# Fitting a nanobody to a methionine-rich face of an SCP2 domain

The chemical problem at this site was how to hold a surface that is greasy, flexible and short of polar handles. The target was a bacterial SCP2 domain-containing protein, and its helices presented several methionines around a phenylalanine. Such side chains offer plenty of area to bury but little directional guidance. The hydrogen-bonding groups that could fix a binder's orientation lay largely in the neighbouring strands and loops.

Target sequence: MSELTARDVIMRMPEAFQPDKAQGVNATIQYSLTGEGGGDWYIVIAEGTCSVHEGRAEKADVTLTMDARDFVDIATGKLDAMKAFMSGKLKVSGNMMLATRLTSFFRMG

Starting nanobody (VHH): EVQLQASGGGLVQAGGSLRLSCAASGRTSNLFNMAWFRQAPGKEREFVTAILWRSGITSYTDSVKGRFTISRDNAKNTVYLEMNSLKPEDTAVYYCATRTLYTDSDGRQQPSDFYWGQGTQVTVSS

The predicted pose of the binder on its target:
Amino acid sequence: MSELTARDVIMRMPEAFQPDKAQGVNATIQYSLTGEGGGDWYIVIAEGTCSVHEGRAEKADVTLTMDARDFVDIATGKLDAMKAFMSGKLKVSGNMMLATRLTSFFRMG
Amino acid sequence: EVQLQASGGGLVQAGGSLRLSCAASGRTSNLFNMAWFRQAPGKEREFVTAILWRSGITSYTDSVKGRFTISRDNAKNTVYLEMNSLKPEDTAVYYCATRTLYTDSDGRQQPSDFYWGQGTQVTVSS
């Protein structure tokens, strides 16, 4: 029985996207995931849609850096994003106000 | 540089209440959030609660939800932690902590390293 991977989670983010929570948002969010199962992916939110792309965006509004296992724990509700940020597990740069809203754009779970 | 002063700790019987304060001074124009951590004897420091400075969004560790309340007074650069229904397992040194925002050479906002306050002891007797 395979464990849920960071790739599994990030590739499914468009299915969890809540357009009504992201009204008026046009942004590229870079995920730089480290450690086992890590890699680079970015999410583009535009005009009520959400798409995911492998690799590094040319320009990102927000960059999130964390261990891939922590990312999975945040996405599945096992780790609080604020706690991860305050403990140094989640590093955030760019548009910090947008970053504080990211979890609301996606259903937890 | 930001300095944090935590106060309000003490000895209280189980079921009792305490209110902690954490005042920020120095270069406070770019406070991003304020948080409380605690460290019990022989244990690692653990996250308790945090509040985002501008939006007021809060987060709590599960063991304190419904018993602890964080609040802020932006004008005084101060956060408060109201601790109700205290249990012996809440006994710890409580630390306030913050990160500020700065703009790097690329024009992107970055959070600072952590600024830590001195701890204040909370002891809950059974």
């Amino acid at each position: 029985m395979s464990e849920l991977t960071a790739r599994d989670v990030i590739m499914r983010m468009p299915e969890a996207f809540q357009p009504d929570k992201a009204q008026g948002v046009n942004a590229t969010i870079q995920y730089s995931l480290t450690g086992e199962g890590g890699g680079d992916w970015y999410i583009v939110i535009a005009e009520g849609t959400c798409s995911v792309h492998e690799g590094r965006a040319e320009k990102a509004d927000v960059t999130l850096t964390m261990d891939a296992r922590d990312f999975v724990d945040i996405a599945t509700g096992k780790l609080d994003a604020m706690k991860a940020f305050m403990s140094g597990k989640l590093k955030v740069s760019g548009n910090m106000m947008l970053a504080t809203r990211l979890t609301s754009f996606f259903r937890m779970g | 540089e930001v300095q944090l002063q935590a106060s309000g700790g003490g000895l209280v019987q189980a079921g009792g209440s305490l209110r902690l304060s954490c005042a920020a001074s120095g270069r406070t124009s770019n406070l991003f959030n304020m948080a409380w951590f605690r460290q019990a004897p022989g244990k690692e420091r653990e996250f308790v609660t945090a509040i985002l400075w501008r939006s007021g969004i809060t987060s709590y560790t599960d063991s304190v939800k419904g018993r602890f309340t964080i609040s802020r007074d932006n004008a005084k650069n101060t956060v408060y932690l109201e601790m109700n229904s205290l249990k012996p397992e809440d006994t710890a040194v409580y630390y306030c902590a913050t990160r500020t925002l700065y703009t790097d050479s690329d024009g992107r906002q970055q959070p600072s390293d952590f600024y830590w306050g001195q701890g204040t002891q909370v002891t809950v007797s059974s």

All structures and binding effects here were predicted by computation, and none was measured. Residues are numbered sequentially along each chain, without an antibody numbering scheme.

In the starting model, binder N33, A35, F37, F47 and F114 surrounded target M86, while binder A50, L52 and S59 covered target M82. Binder F32 and several CDR3 residues lay against target F85 and M96, and binder R108 reached across to the strands. Every substitution below was made in the binder, and each design was compared with the baseline, meaning the best sequence up to that point.

## Design 1: I57G/Q109E

I57G/Q109E was predicted to be helpful. In CDR2, I57 had only grazed target M82, and glycine made no lasting contact. In CDR3, Q109 had rested against target M96 and formed a main-chain hydrogen bond with target G94. Glutamate kept both interactions and added a hydrogen bond to the M96 backbone, while binder R99 gained packing against target M86.

A carboxylate is a good partner for an exposed backbone NH, and glycine may have relaxed CDR2, but the gain could not be assigned to either substitution. Both were carried forward as the new baseline.

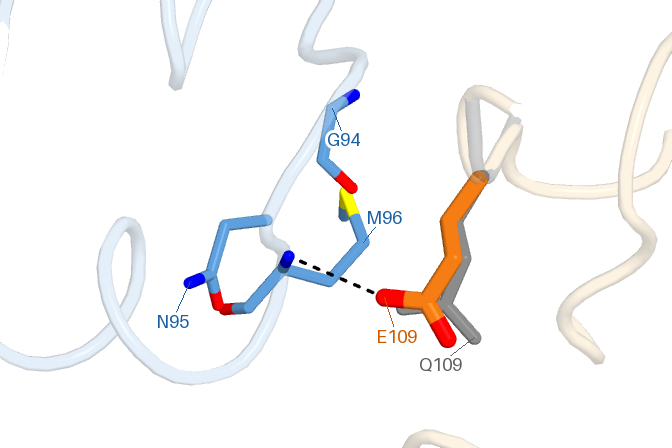
Q109E beside target G94, N95 and M96, with the old side chain in gray, the new one in orange and target residues in blue. Each close-up shows one of several predicted models, with close polar atoms joined by dashes; the description keeps to bonds found in a majority of the models.

## Design 2: S59V/R99D

Predicted affinity was far lower with S59V/R99D. S59 in CDR2 had hydrogen-bonded to target D80 and touched M82. R99 in CDR3 had lain across target F85 and M86, with a hydrogen bond to the F85 backbone.

The variant could not be placed reliably, so its contacts were unknown. Valine lacks serine's hydroxyl, and aspartate has neither the reach of arginine nor its hydrogen-bond donors. Either loss could have been responsible, and the baseline was kept.

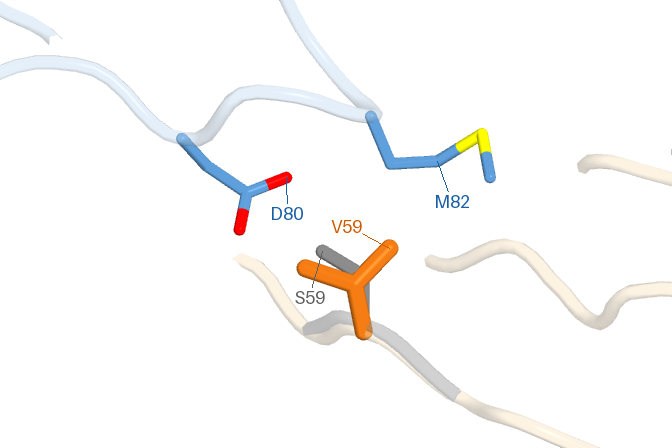
S59V near target D80 and M82, with the variant superimposed on the baseline pose.

## Design 3: F32S/R108L

F32S/R108L ranked far worse and was dropped. F32 in CDR1 had nestled among target F85, M96 and T100. R108 in CDR3 had lain against target G94, hydrogen-bonding to T63 and to the backbones of A60 and S93.

No dependable binding mode emerged. Serine cannot fill the space of an aromatic ring, and a leucine side chain cannot donate hydrogen bonds, so the pair probably weakened both the nonpolar centre and the polar edge.

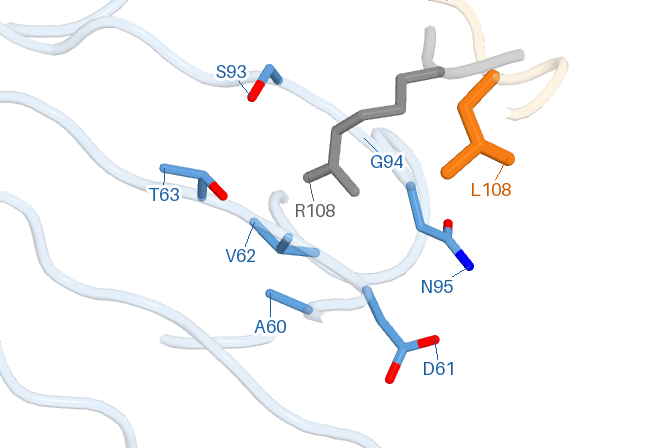
R108L with target A60 to T63 and S93 to N95.

## Design 4: S59K/L101I

The pair S59K/L101I was predicted to diminish binding sharply. It altered the serine that bonded to target D80 and the CDR3 leucine that leaned on target M96, and it left the nanobody's placement uncertain.

Lysine near an aspartate looks attractive on paper, but it may have been too long for a spot where serine already reached. Isoleucine moves the branch next to the backbone, which could have changed the loop's fit. The two effects were not separated, and neither substitution was kept.

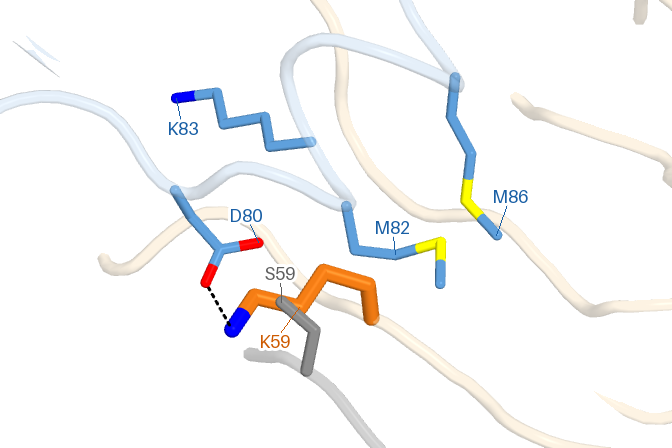
S59K alongside target D80, M82, K83 and M86.

## Design 5: F32N/R108Y

F32N/R108Y was predicted to be very harmful. The nanobody adopted a different pose, in which N32 merely brushed target N26 instead of sitting among F85, M96 and T100. Binder Y108 lay against target M97, and the arginine's hydrogen bonds were gone.

The tyrosine contact belonged to a rearranged complex, so it was no evidence that tyrosine suited the original site. The baseline stood.

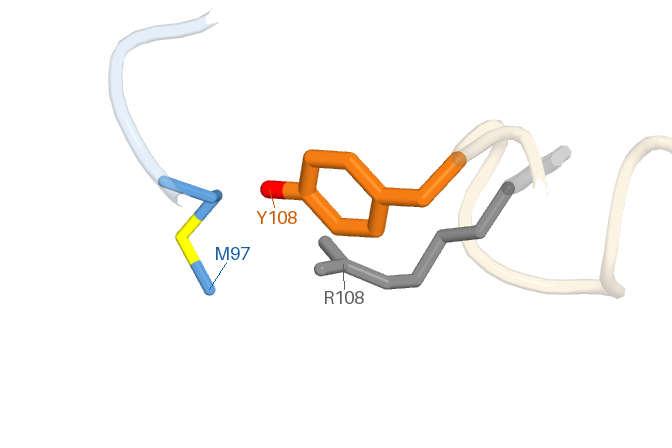
R108Y and target M97, with the previous binder overlaid on the new pose.

## Design 6: R108L

On its own, R108L ranked worse and was not retained. Leucine found no stable partner, giving up the hydrogen bonds to target A60, T63 and S93 and the packing on G94. Binder Q110 gained contact with target S93, while binder R99 lost its contact with target M86.

This isolated the value of the arginine, probably as a long donor reaching a cluster of oxygen atoms. The penalty was smaller than for F32S/R108L, implying that F32S had done additional damage there.

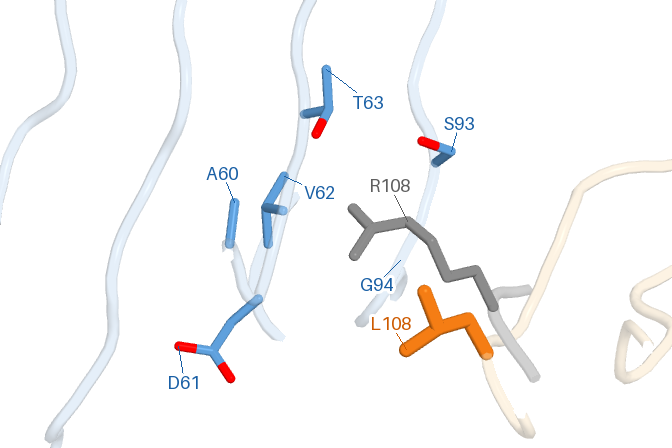
R108L beside target A60 to T63, S93 and G94.

## Design 7: A35M/L52S

With A35M/L52S, predicted affinity fell steeply. A35 in CDR1 had sat against target M86, and L52 in CDR2 had bridged target M82 and T100. The prediction offered no trustworthy arrangement for the variant.

Methionine may have crowded the space that alanine left for target M86, while serine would have removed a hydrophobic cover from M82. Both substitutions were discarded.

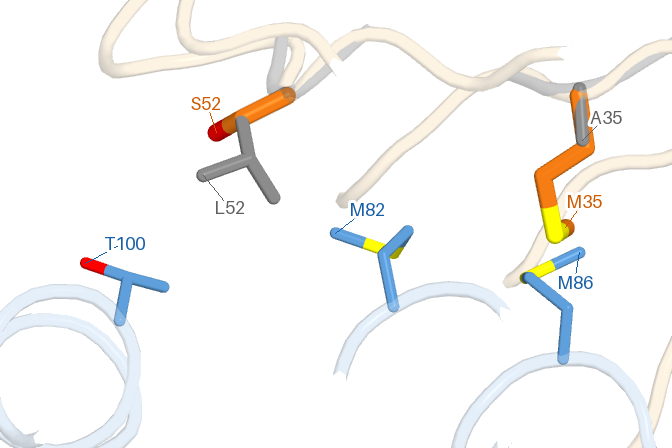
A35M and L52S with target M82, M86 and T100, the variant placed on the baseline pose.

## Design 8: P111L

The single substitution P111L ranked far below the baseline and was rejected. P111 in CDR3 had rested on target F85, and with leucine the complex was no longer well defined.

Hydrophobic character alone was evidently insufficient. Proline restricts the backbone and presents a compact ring to an aromatic neighbour, and either property may have mattered here.

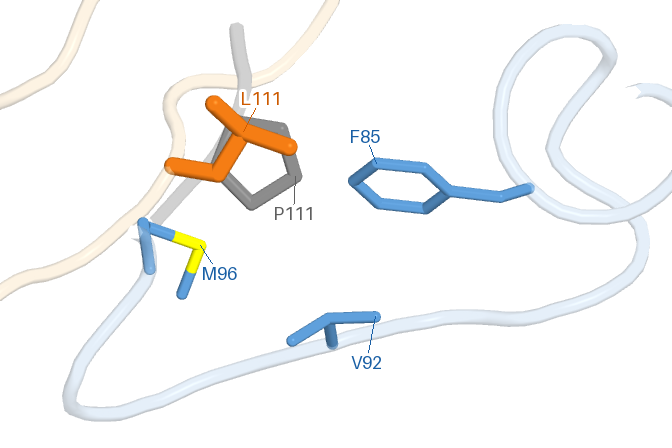
P111L among target F85, V92 and M96.

## Design 9: R108I/P111V

R108I/P111V was predicted to diminish binding greatly. I108 only skimmed target G94 and made none of the arginine's hydrogen bonds. V111 contacted target M96 in place of F85, and binder A35 and R99 both lost their packing against target M86.

The disturbance thus extended beyond the substituted positions, suggesting that CDR3 helped to seat the rest of the binding surface. The baseline was unchanged.

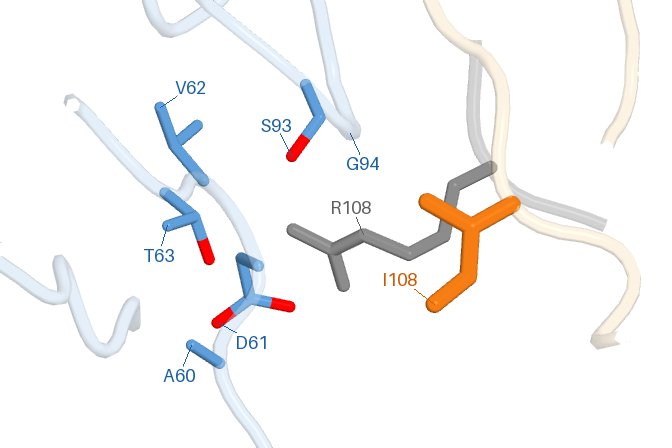
R108I next to target A60 to T63, S93 and G94.

## Design 10: L101V/P111F

Predicted affinity was much lower for L101V/P111F. The original residues had covered target M96 and F85 respectively, and no credible docking was obtained for their replacements.

Valine may have fallen short of the methionine, while phenylalanine added bulk and removed proline's constraint. Given the P111L result, losing proline could have been enough, which left the effect of L101V unknown. Neither was carried forward.

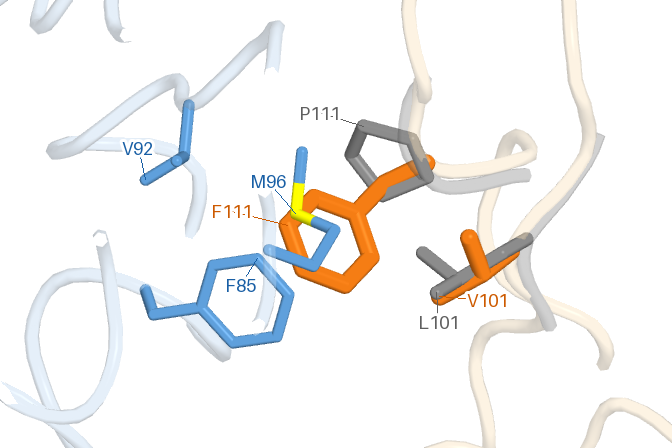
L101V and P111F with target F85, V92 and M96.

## Design 11: N33G/E109Q

N33G/E109Q was predicted to be harmful, so the baseline remained. In that baseline, N33 in CDR1 had made only glancing contact with target M82, F85 and M86. Glycine retained just a light touch on M86.

Q109 kept all the glutamate's contacts, including the hydrogen bond to the target M96 backbone, so that bond did not require a negative charge. The contacts explained little of the decline, although glycine may have left a gap or loosened CDR1.

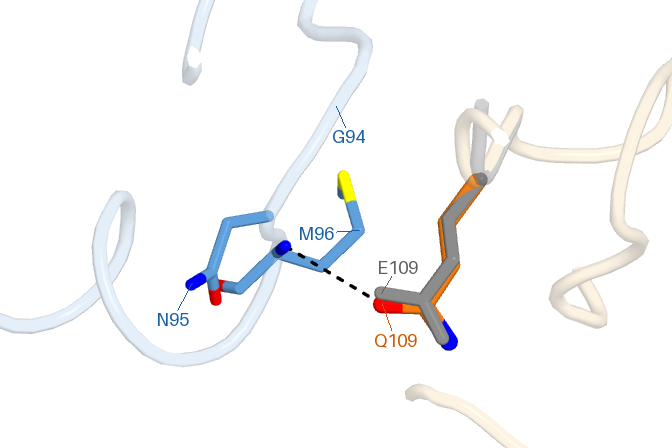
E109Q against target G94, N95 and M96.

## Design 12: N33D/E109Y

N33D/E109Y ranked much worse and was set aside. Its binding geometry was too uncertain to read contacts from.

In the baseline pose, D33 would have put a charge beside nonpolar target M82, F85 and M86, where shedding water is costly. Tyrosine might also have been too bulky for the close approach of binder position 109 to target G94 and M96.

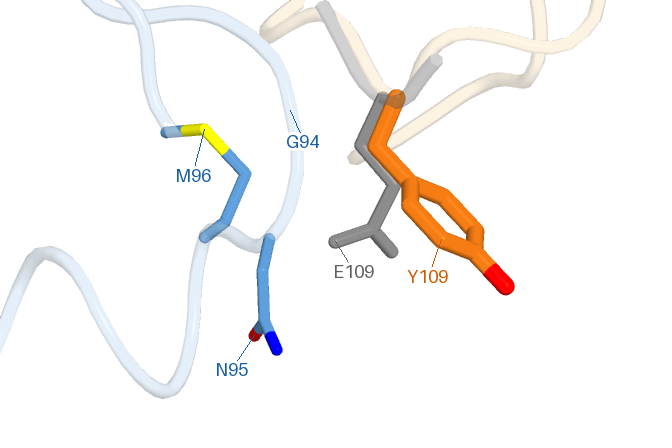
E109Y near target G94, N95 and M96.

## Design 13: F114V

F114V was predicted to boost binding substantially. This CDR3 position contacted target M86 both before and after the substitution. The new interaction appeared elsewhere, as a hydrogen bond from binder R99 to the backbone of target M86.

As the only substitution, F114V earned the credit, although the mechanism remained an inference. The smaller side chain may have preserved nonpolar contact while letting CDR3 settle better against the helix. This design became the baseline.

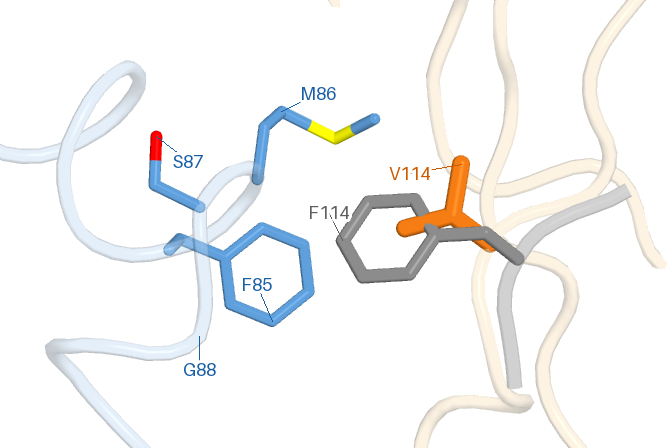
F114V beside target F85, M86, S87 and G88.

## Design 14: Q110L/P111T

Q110L/P111T was predicted to be strongly harmful and was not adopted. In CDR3, Q110 had lightly touched target V92 and S93, and leucine packed against S93. T111 still met target F85, while binder F47 lost contact with target M82.

These modest changes did not account for so large a drop. Every replacement of P111 had fared badly, however, which fitted a role for proline in shaping the loop beyond simply touching target F85.

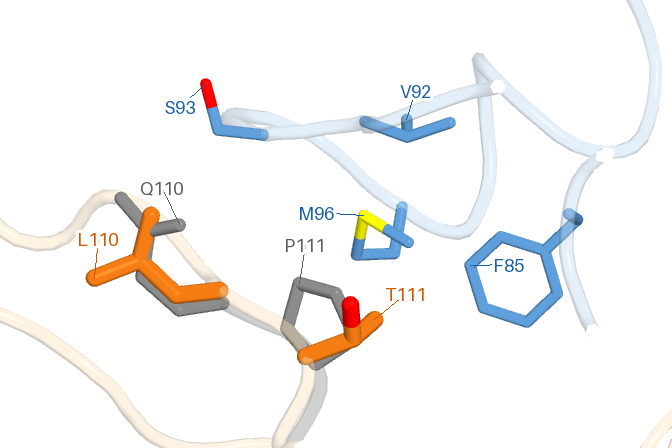
Q110L and P111T with target F85, V92, S93 and M96.

## Design 15: N33I/T103V

Predicted affinity was higher with N33I/T103V. Where asparagine had hardly reached target M82, F85 and M86, isoleucine packed against them. Position 103 in CDR3 had no persistent target contact as either threonine or valine. Binder F47 and A50 lost their packing on target M82, and binder R99 lost its hydrogen bond to the target M86 backbone.

Filling a greasy recess with an aliphatic side chain was the likeliest explanation, but an indirect contribution from T103V could not be excluded. Both substitutions entered the baseline.

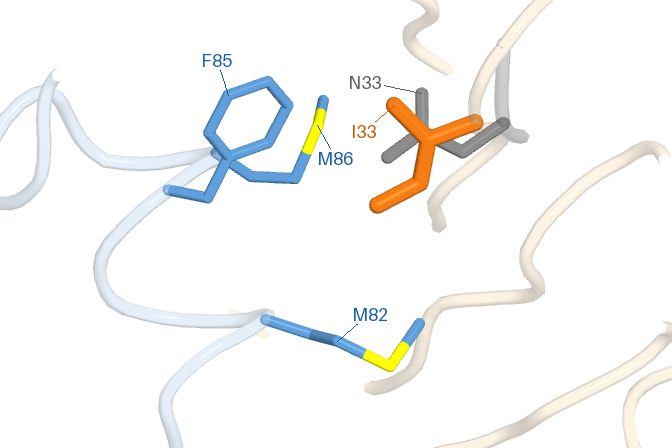
N33I among target M82, F85 and M86.

## Design 16: A50M/L52S

A50M/L52S ranked far worse. In CDR2, M50 packed against target M82, which alanine had scarcely reached, but S52 lost the leucine's contacts with target M82 and T100. Binder I33 also came away from target M82, and binder R108 lost its hydrogen bond to target T63.

New contacts from binder Q110 to target S93 and from binder P111 to target M96 did not compensate. L52S had now appeared in two poorly ranked pairs, making it a suspect, though it was not tested alone. The baseline was retained.

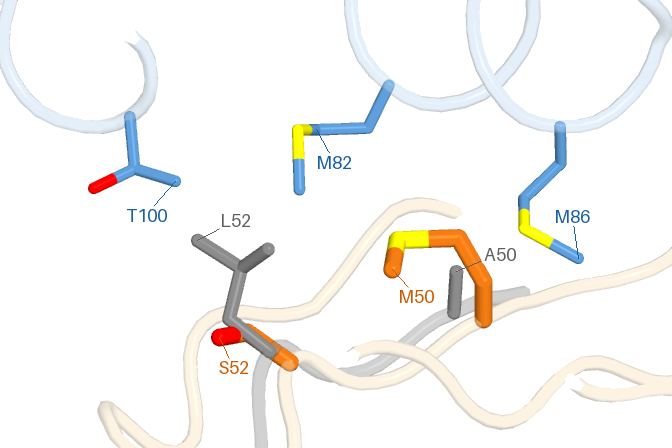
A50M and L52S near target M82, M86 and T100.

## Design 17: R54W/E109D

R54W/E109D was predicted to be harmless, ranking about level with the baseline without replacing it. Tryptophan in CDR2 lay on target M97, as arginine had. D109 kept the main-chain bond to target G94 and the packing on M96 but lost the hydrogen bond to the M96 backbone. Binder R99 regained its bond to the target M86 backbone.

Both positions seemed to tolerate these replacements, although opposing effects could have cancelled.

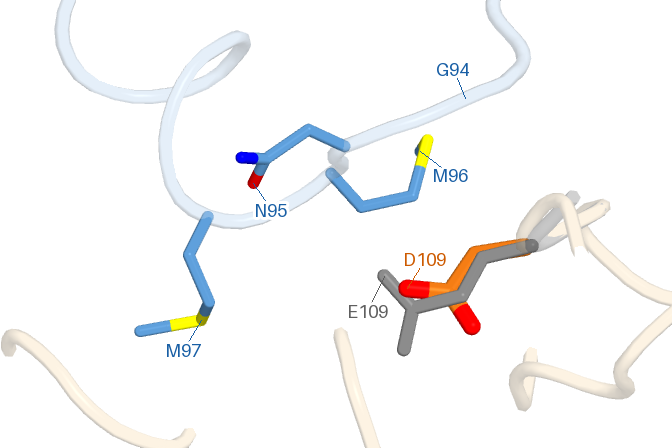
E109D with target G94, N95, M96 and M97.

## The resulting nanobody: N33I/I57G/T103V/Q109E/F114V

Design 15 was the best overall. It ranked far better than the starting nanobody, and its interface was predicted with confidence.

Final sequence: EVQLQASGGGLVQAGGSLRLSCAASGRTSNLFIMAWFRQAPGKEREFVTAILWRSGGTSYTDSVKGRFTISRDNAKNTVYLEMNSLKPEDTAVYYCATRTLYVDSDGREQPSDVYWGQGTQVTVSS

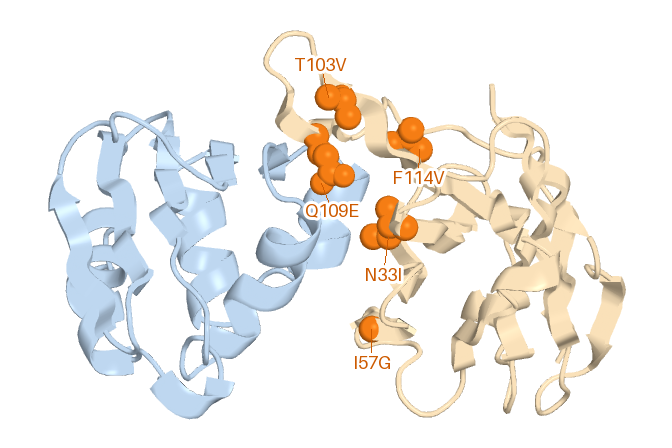
The whole final complex, with the target in pale blue, the binder in pale orange and side chains that differ from the start as orange spheres.

## What this target wanted from a binder

The predictions favored a closely fitted nonpolar cover for target M82, F85, M86 and M96. Binder F32, I33, L52 and L101 supplied aromatic and aliphatic surfaces, supported by small A35 and framework F37. Fit appeared to matter more than bulk, since valine clearly outranked phenylalanine at binder position 114.

Around that centre, the favored designs kept precisely placed hydrogen bonds. Binder S59 met target D80, binder R99 met the target F85 backbone, and binder R108 reached target A60, T63 and S93. Proline was preferred at binder position 111. Position 109 paired with target G94 through its main chain whether it was glutamate, glutamine or aspartate.

The clearest things to avoid were replacing binder P111 and trading R108 for a hydrophobic residue. On the weaker evidence of paired substitutions, the predictions also disfavored small polar residues at binder positions 32 and 52, glycine or aspartate at 33, methionine at 35 or 50, and the loss of S59 or R99.